Side-chain swaps in an antibody Fv against a protein adenylyltransferase

The surface this antibody Fv covers on its target, a protein adenylyltransferase, is mostly helical. It joins a stretch near the N-terminus with a later helical segment and the loop that follows, and it mixes hydrophobic side chains with charged ones. All structures and binding effects described here are predicted by computation, not measured in a laboratory.

Target sequence: MDALSLLREHEPELKKRFSVAKIGIFGSFSRREERLDSDVDILVTFQEGKKTFDNFMGTKFYLEDLFQRKVDLVTDAALKPLIREPILQEVVYA

Starting design: VH: QVQLVQSGAEVKKPGSSVKVSCKASGGTFSLHNYHWVRQAPGQGLEWIGRIFLALGIINYNQKFKGRATITADKSTSTAYMELSSLRSEDTAVYYCARLSIEIAAAMAYWGQGTLVTVSS VL: QIQLTQSPSSLSASVGDRVTITCSASSSLRRLYWYQQKPGKAPKAWIYYTSNLLSGVPSRFSGSGSGTDYTLTISSLQPEDFATYYCQQGDEFPYTFGGGTKVEIK

Modelled complex:
Amino acid sequence: MDALSLLREHEPELKKRFSVAKIGIFGSFSRREERLDSDVDILVTFQEGKKTFDNFMGTKFYLEDLFQRKVDLVTDAALKPLIREPILQEVVYA
Amino acid sequence: QVQLVQSGAEVKKPGSSVKVSCKASGGTFSLHNYHWVRQAPGQGLEWIGRIFLALGIINYNQKFKGRATITADKSTSTAYMELSSLRSEDTAVYYCARLSIEIAAAMAYWGQGTLVTVSS
Amino acid sequence: QIQLTQSPSSLSASVGDRVTITCSASSSLRRLYWYQQKPGKAPKAWIYYTSNLLSGVPSRFSGSGSGTDYTLTISSLQPEDFATYYCQQGDEFPYTFGGGTKVEIK
Repeated sequence: MDALSLLREHEPELKKRFSVAKIGIFGSFSRREERLDSDVDILVTFQEGKKTFDNFMGTKFYLEDLFQRKVDLVTDAALKPLIREPILQEVVYA
Repeated sequence: QVQLVQSGAEVKKPGSSVKVSCKASGGTFSLHNYHWVRQAPGQGLEWIGRIFLALGIINYNQKFKGRATITADKSTSTAYMELSSLRSEDTAVYYCARLSIEIAAAMAYWGQGTLVTVSS
Repeated sequence: QIQLTQSPSSLSASVGDRVTITCSASSSLRRLYWYQQKPGKAPKAWIYYTSNLLSGVPSRFSGSGSGTDYTLTISSLQPEDFATYYCQQGDEFPYTFGGGTKVEIK
């Protein structure tokens, strides 16, 4: 999974710059079903007290530069109850 | 230390093709974006295209579509740009460049350039 | 494609002068970069995201702007700043460069 390798290569920088605690890929890139124009679905958790607008948007923009495409960045707390368990079972963490 | 080392200068006749190589070191070759940019003598910079092996994508400037072919060989950590049907206006220094994501995907690492001269 | 118009195309200035270079885009940008190029050398990334200096770039350089209008400023020109400066947009393919501004020291 080359998308996962990209994320793993940059996880230390994401942790340092934006206080990321955990980060993983789900959706079509996780299943290797992506189209040429597919967005990248990313699940993120920030360190305690560090979920801020600047950290969220900074992570999103960094990842969009990394993947060279739009990133749908989602936090654990933002997962709706009905889709939470399927996503958590699907996600592949860096 | 990131380094991009390009193949040597070439002299070509109109109508022929040229293939310029760019050997990368420093980091994992397949995880980076490799861009090609040219500069005619005394002129500005012109983007040709890029390859992003990690996601299997290649993009071309439409100006060169049909004449430019960008490829890469993971086993030798080398990117290539081939330009066909050469004309005198293709005389230029051809650069490869690699993005640095840490500085907002700027073209941070450049090869030394390859002069391609097209003359009859 | 997004067109970048740099002005002036060239300038001559004395050591110590304040120099301002402009880059005007045909549509609003998020990713605007500046490069320095000396004769016979590859370009060097100089400023990213409008205003962030790369490591090793002297603090006399600054970048500013938003939307379609961007500037690179050298607050006190030094002999080593003789070069051509290019803006580049990274918002859409094809990536495009401005025509360049050649800075000559008197």

Numbering is sequential along each chain and follows no antibody scheme. Binder residues are marked heavy or light, and unmarked residues are the target's. Each candidate is made from the baseline, the best design so far, and compared with it.

1. The first candidate carries heavy A105V/light Y49R. Both original residues meet D65, the CDR-H3 alanine by packing and the CDR-L2 tyrosine through a hydrogen bond. The binder with these swaps is predicted to be a far weaker hit than the baseline, which stays. No reliable pose emerges. Valine may crowd D65, but its effect cannot be separated from the arginine's.

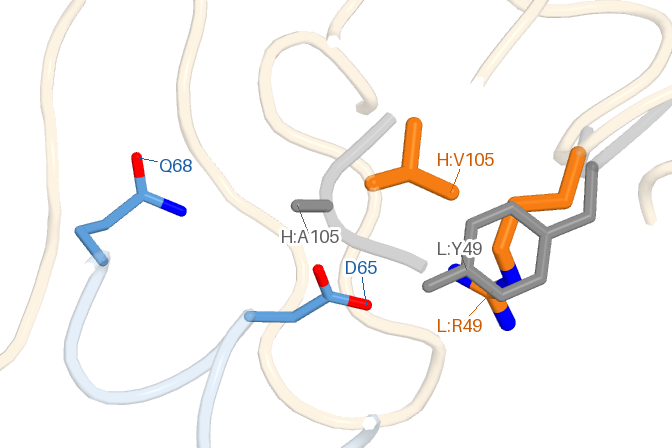
Light Y49R and heavy A105V laid onto the baseline pose near D65 and Q68, with old side chains gray, new ones orange and target residues blue. Throughout, dashed lines are the polar contacts of just the one model drawn; the text counts only contacts that most of the models share.

2. In heavy R50Q/E102L, the CDR-H2 arginine starts out hydrogen-bonded to Q68, while the CDR-H3 glutamate rests against E13 and has a backbone hydrogen bond to R17. Predicted binding after these swaps is reduced, and neither is kept. The glutamine only grazes Q68, which now bonds to light Y95, and the leucine retains the glutamate's contacts. The cost may lie in the lost arginine bond or in removing a negative charge near R17.

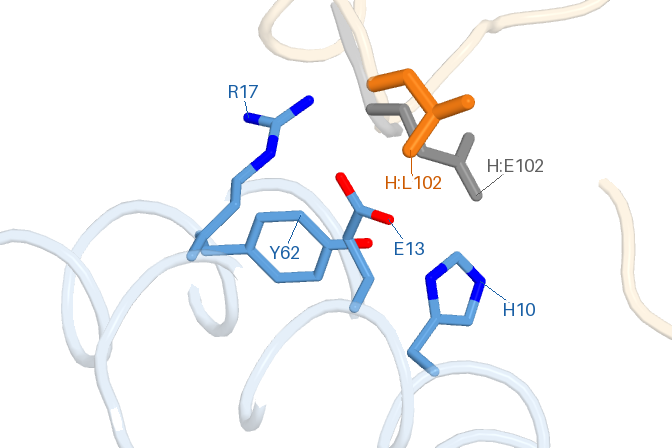
Heavy E102L beside H10, E13, R17 and Y62.

3. Heavy E102Q/light R30Y changes the same glutamate at E13 and R17, plus a CDR-L1 arginine that lies against F61 and forms a salt bridge with E64. After these swaps, the binder is expected to bind far more loosely, so the baseline holds. The complex cannot be placed with confidence. Tyrosine cannot form a salt bridge, a plausible cost, though both swaps remove a charge.

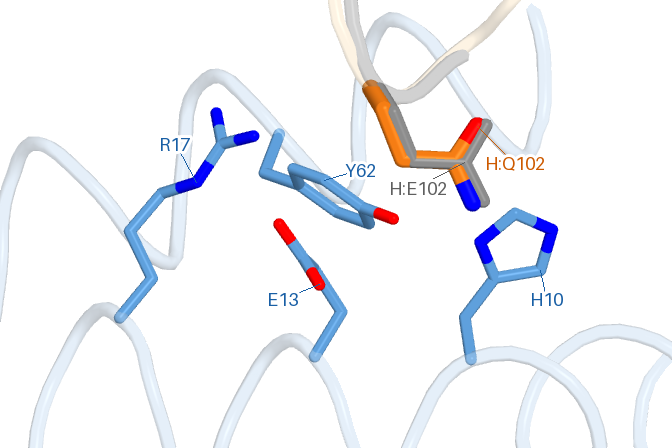
Heavy E102Q with H10, E13, R17 and Y62.

4. Heavy I101D replaces a CDR-H3 isoleucine nestled among H10, Y62, D65 and L66. Once it is introduced, the Fv becomes a much weaker binder in the prediction, and the swap is dropped. There is no dependable pose, but aspartate probably gives up hydrophobic packing while bringing a negative charge next to D65.

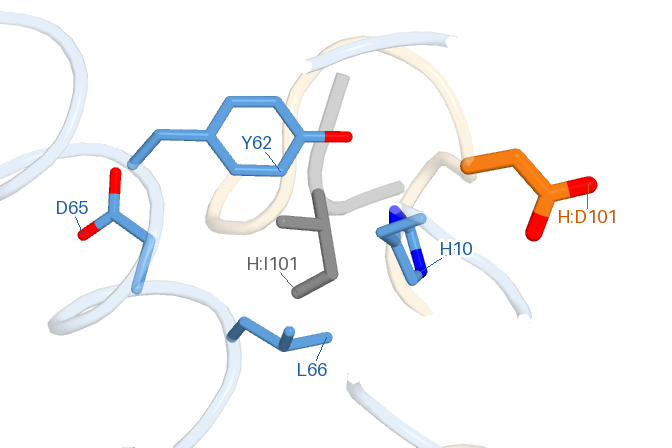
Heavy I101D laid onto the baseline pose among H10, Y62, D65 and L66.

5. Heavy F52Y/L55V/I101L/A104L spans two loops. In CDR-H2, the phenylalanine touches L6 and Q68, and the leucine touches A3, L6 and F67. In CDR-H3, the isoleucine meets H10, Y62, D65 and L66, and the alanine brushes D65. This candidate is a weaker predicted hit than the baseline and is set aside. Its placement is uncertain. Most of these swaps are conservative, which suggests that shape matters, but none can be singled out.

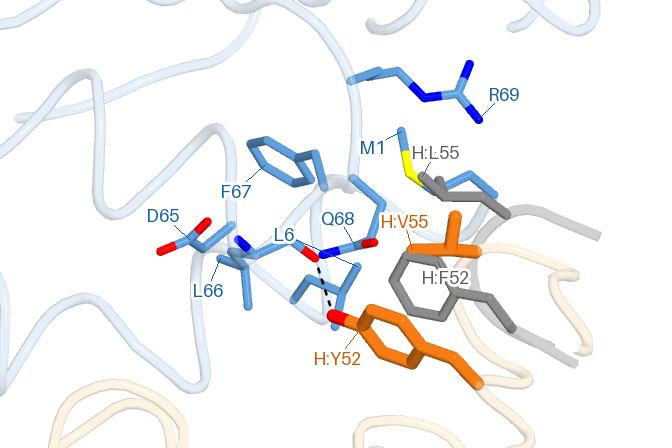
Heavy L55V/F52Y near L6, F67, Q68 and R69.

6. Light Y49N replaces the tyrosine that hydrogen-bonds to D65 with a shorter polar residue. Computed binding after this swap is improved, and the candidate becomes the baseline. The asparagine makes no lasting target contact, and light R30 also loses its hold on F61 and E64. The contacts do not explain the gain.

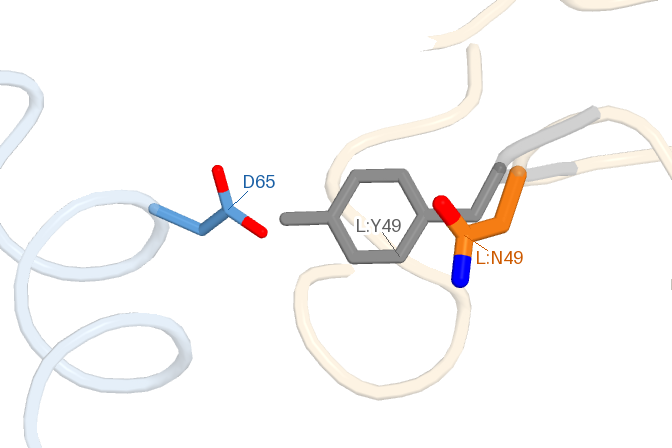
Light Y49N and the target's D65.

7. Heavy A104G/light Y95D alters the fringe of the interface, where the alanine brushes D65 and the CDR-L3 tyrosine just reaches Q68. After these swaps, the binder is predicted to bind tighter, and both are carried forward. The glycine still skims D65, while the aspartate has no stable target partner. Glycine might let CDR-H3 settle more comfortably, but the contacts show no clear cause and neither swap is isolated.

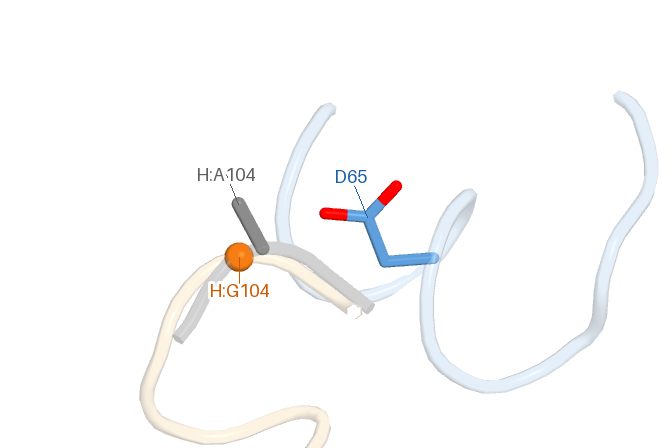
Heavy A104G next to D65.

8. Heavy F29S/F52L exchanges two phenylalanines. The first, in CDR-H1, has no consistent target contact, and the second lies against L6 and Q68. With both swaps introduced, the modelled binder becomes far weaker, leaving the baseline in place. No trustworthy pose is found. Leucine may cover L6 less well than a ring does, or serine may remove internal support for CDR-H1.

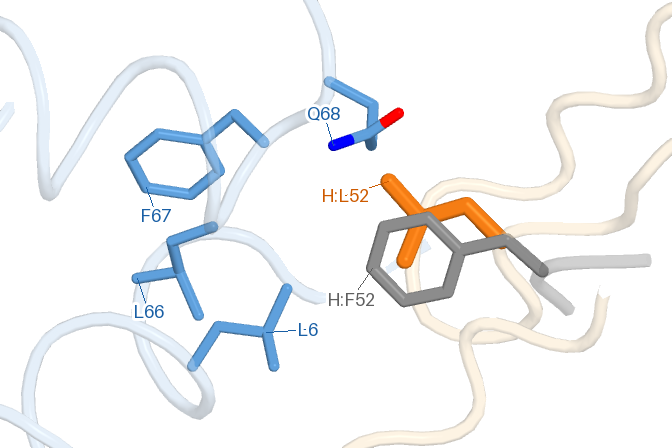
Heavy F52L with L6, L66, F67 and Q68.

9. Heavy E102I changes only the glutamate that touches E13 and bonds through its backbone to R17. The binder with this swap is computed to be a weaker hit, so the baseline stands. Isoleucine preserves both contacts, as a backbone bond needs no particular side chain. The difference may be electrostatic, with an acid better suited to the neighborhood of R17.

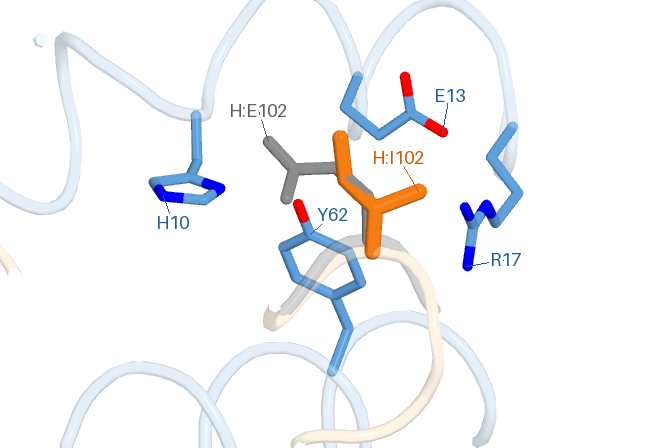
Heavy E102I beside H10, E13, R17 and Y62.

10. Next is heavy N33D/G104F/A105V with light R31K. The CDR-H1 asparagine leans on Q68. The others surround D65: the glycine grazes it, the alanine presses against it, and the CDR-L1 arginine forms a salt bridge with it. Predicted binding after these swaps is sharply reduced, and all are discarded. Without a reliable pose, crowding of D65 by phenylalanine and valine is only one possible explanation.

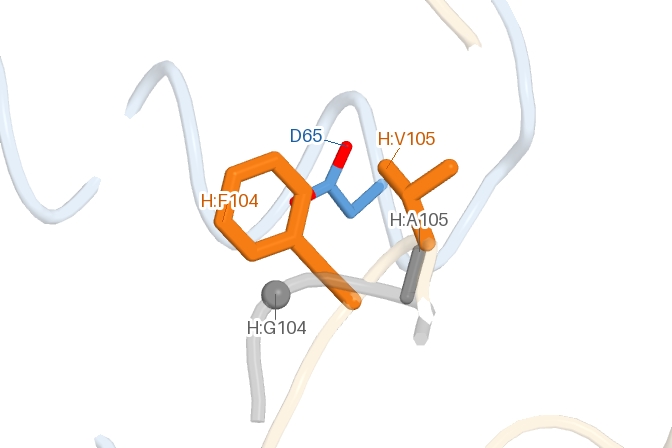
Heavy G104F/A105V laid onto the baseline pose at D65.

11. This candidate combines heavy F52L/L99G with light L29Q/R31K. Heavy F52 contacts L6 and Q68, heavy L99 in CDR-H3 just reaches Q68, light L29 in CDR-L1 has no regular target partner, and light R31 pairs with D65. After these swaps, the binder is expected to bind much more loosely, and the baseline is unchanged. Its pose is unresolved. Heavy F52L and light R31K each recur from earlier large losses, which casts suspicion on them without isolating either.

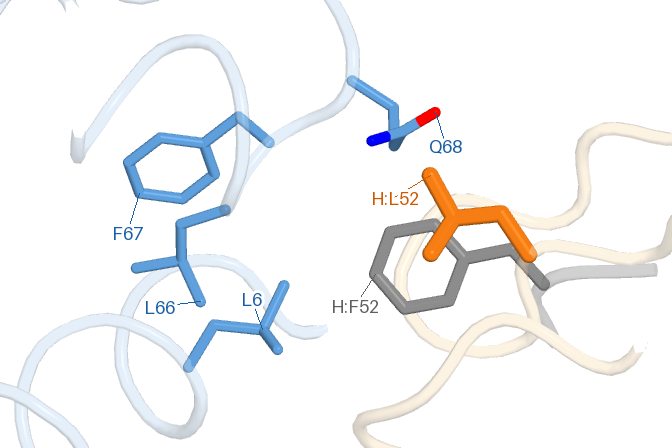
Heavy F52L laid onto the baseline pose near L6, L66, F67 and Q68.

12. Heavy N33E/L55G/I101V/E102R involves every heavy CDR. The asparagine touches Q68; the leucine M1, A3, L6 and F67; the isoleucine H10, Y62, D65 and L66; and the glutamate E13 and R17. Once these swaps are in, the Fv becomes a far weaker predicted binder, and none is retained. The model gives no firm placement. Glycine and valine presumably shed hydrophobic packing, and arginine may repel R17.

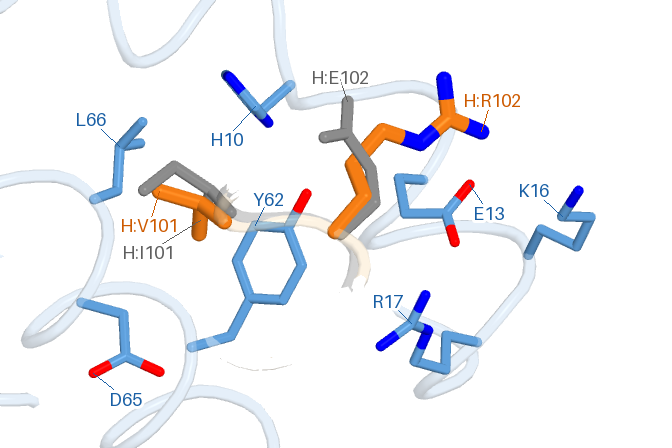
Heavy I101V/E102R laid onto the baseline pose near H10, E13, K16, R17 and Y62.

13. Heavy L31S/F52N puts small polar residues in place of a CDR-H1 leucine lying along S5, L6 and E9 and the phenylalanine at L6 and Q68. The binder with this pair is predicted to be a much weaker hit, and the baseline remains. No convincing pose results. Both swaps remove nonpolar cover from L6, a likely reason for the loss.

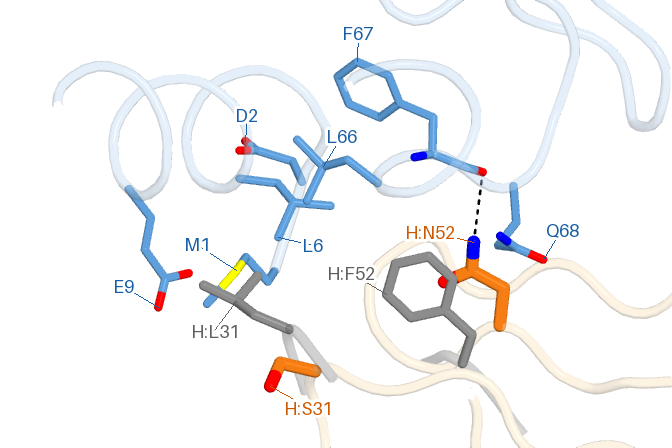
Heavy F52N/L31S around L6, E9, F67 and Q68.

14. Heavy L31F/A54R/I101T comes with light R31Q. The leucine meets S5, L6 and E9, and the CDR-H2 alanine touches L6 and bonds backbone to backbone with D2. The isoleucine sits among H10, Y62, D65 and L66, and the light-chain arginine pairs with D65. Computed binding after these swaps is greatly reduced, so they are dropped. The pose is too uncertain to read. Added bulk at L6, polarity near L66 and a lost salt bridge could each contribute.

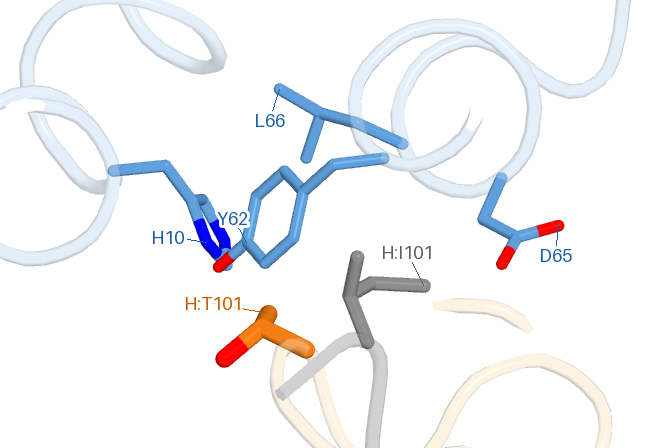
Heavy I101T laid onto the baseline pose among H10, Y62, D65 and L66.

15. Heavy I57D/E102I/I103E is joined by light N49Y. Heavy I57 in CDR-H2 skims F67, Q68 and R69, heavy E102 contacts E13 and R17, and neither heavy I103 nor light N49 holds a target contact. After these swaps, the binder is predicted to bind tighter and becomes the baseline. Heavy D57 forms a salt bridge with R69, light Y49 regains its bond to D65, heavy I102 keeps the glutamate's contacts, and heavy E103 finds no steady partner. Elsewhere, heavy F52 gains packing with F67, heavy L55 with R69 and light R30 with F61, while heavy R50 loses its bond to Q68. The new salt bridge is a plausible driver, since heavy I102 and light Y49 were each disfavored in single-swap comparisons, but no candidate isolates it.

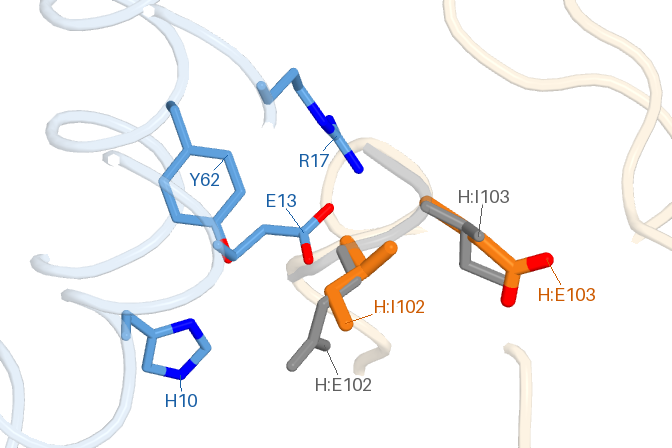
Heavy E102I/I103E with H10, E13, R17 and Y62.

16. Heavy L55Q replaces the leucine that now rests against A3, L6, F67 and R69. Once glutamine is introduced, the modelled binder becomes far weaker, so leucine stays. No secure pose is available, but a polar amide probably suits this largely hydrophobic patch poorly.

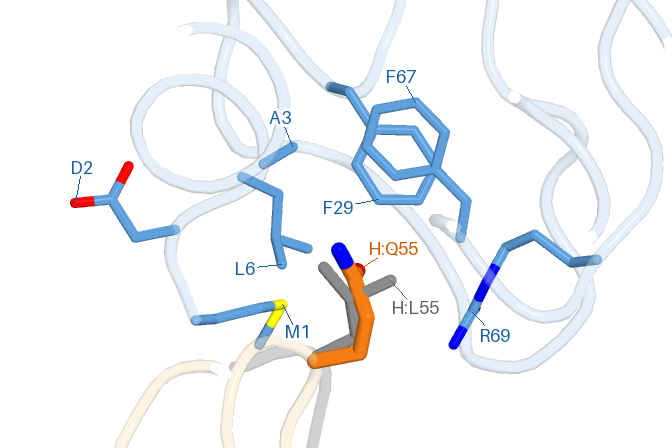
Heavy L55Q laid onto the baseline pose near A3, L6, F67 and R69.

17. Heavy L55V puts a shorter hydrophobic residue in place of that same leucine at A3, L6, F67 and R69. The binder with valine is a far weaker predicted hit, and the baseline is kept. Valine touches M1 and R69 but no longer A3, L6 or F67. Being nonpolar is apparently not enough without leucine's reach.

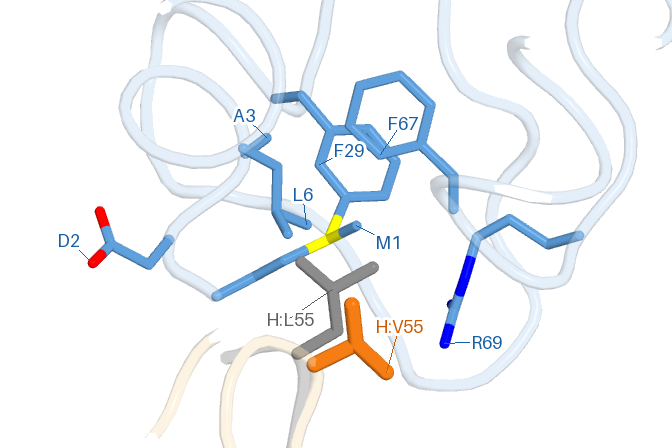
Heavy L55V with M1, A3, L6, F67 and R69.

The best design overall is candidate 15, predicted to bind far better than the start. It carries heavy I57D/E102I/I103E/A104G and light Y95D, with light Y49 back as it began.

Final design: VH: QVQLVQSGAEVKKPGSSVKVSCKASGGTFSLHNYHWVRQAPGQGLEWIGRIFLALGDINYNQKFKGRATITADKSTSTAYMELSSLRSEDTAVYYCARLSIIEGAAMAYWGQGTLVTVSS VL: QIQLTQSPSSLSASVGDRVTITCSASSSLRRLYWYQQKPGKAPKAWIYYTSNLLSGVPSRFSGSGSGTDYTLTISSLQPEDFATYYCQQGDEFPDTFGGGTKVEIK

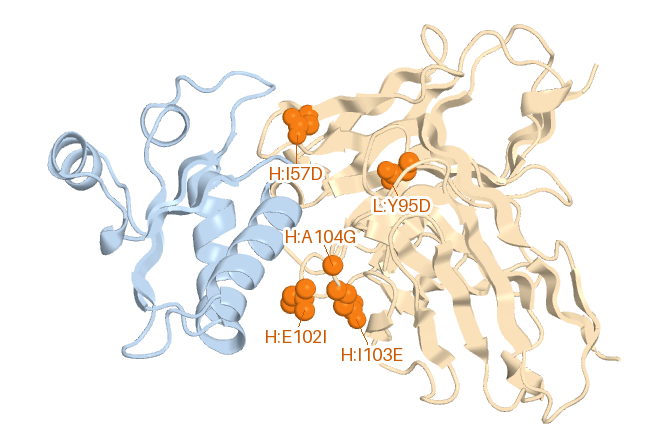
The whole final complex, with the target pale blue, the binder pale orange and side chains that differ from the start as orange spheres.

Against this target, the predictions favor well-fitted hydrophobic side chains at the center of the interface. The clearest cases are leucine at heavy 55, reaching A3, L6 and F67, and isoleucine at heavy 101, among H10, Y62, D65 and L66. Combined swaps also suggest keeping heavy L31 and heavy F52 over L6, and small residues at heavy 54, 104 and 105.

Around that center, the favored design matches the target's charges: heavy D57 pairs with R69, light R30 with E64 and light R31 with D65. Light Y49 also bonds to D65, though that bond appears dispensable. Heavy 102 holds R17 through its backbone and tolerates isoleucine, although glutamate does better in the direct comparison. The predictions argue against shortening heavy 55 or making it polar, against an acid at heavy 101 and, less certainly, against crowding D65 or replacing the CDR-L1 arginines.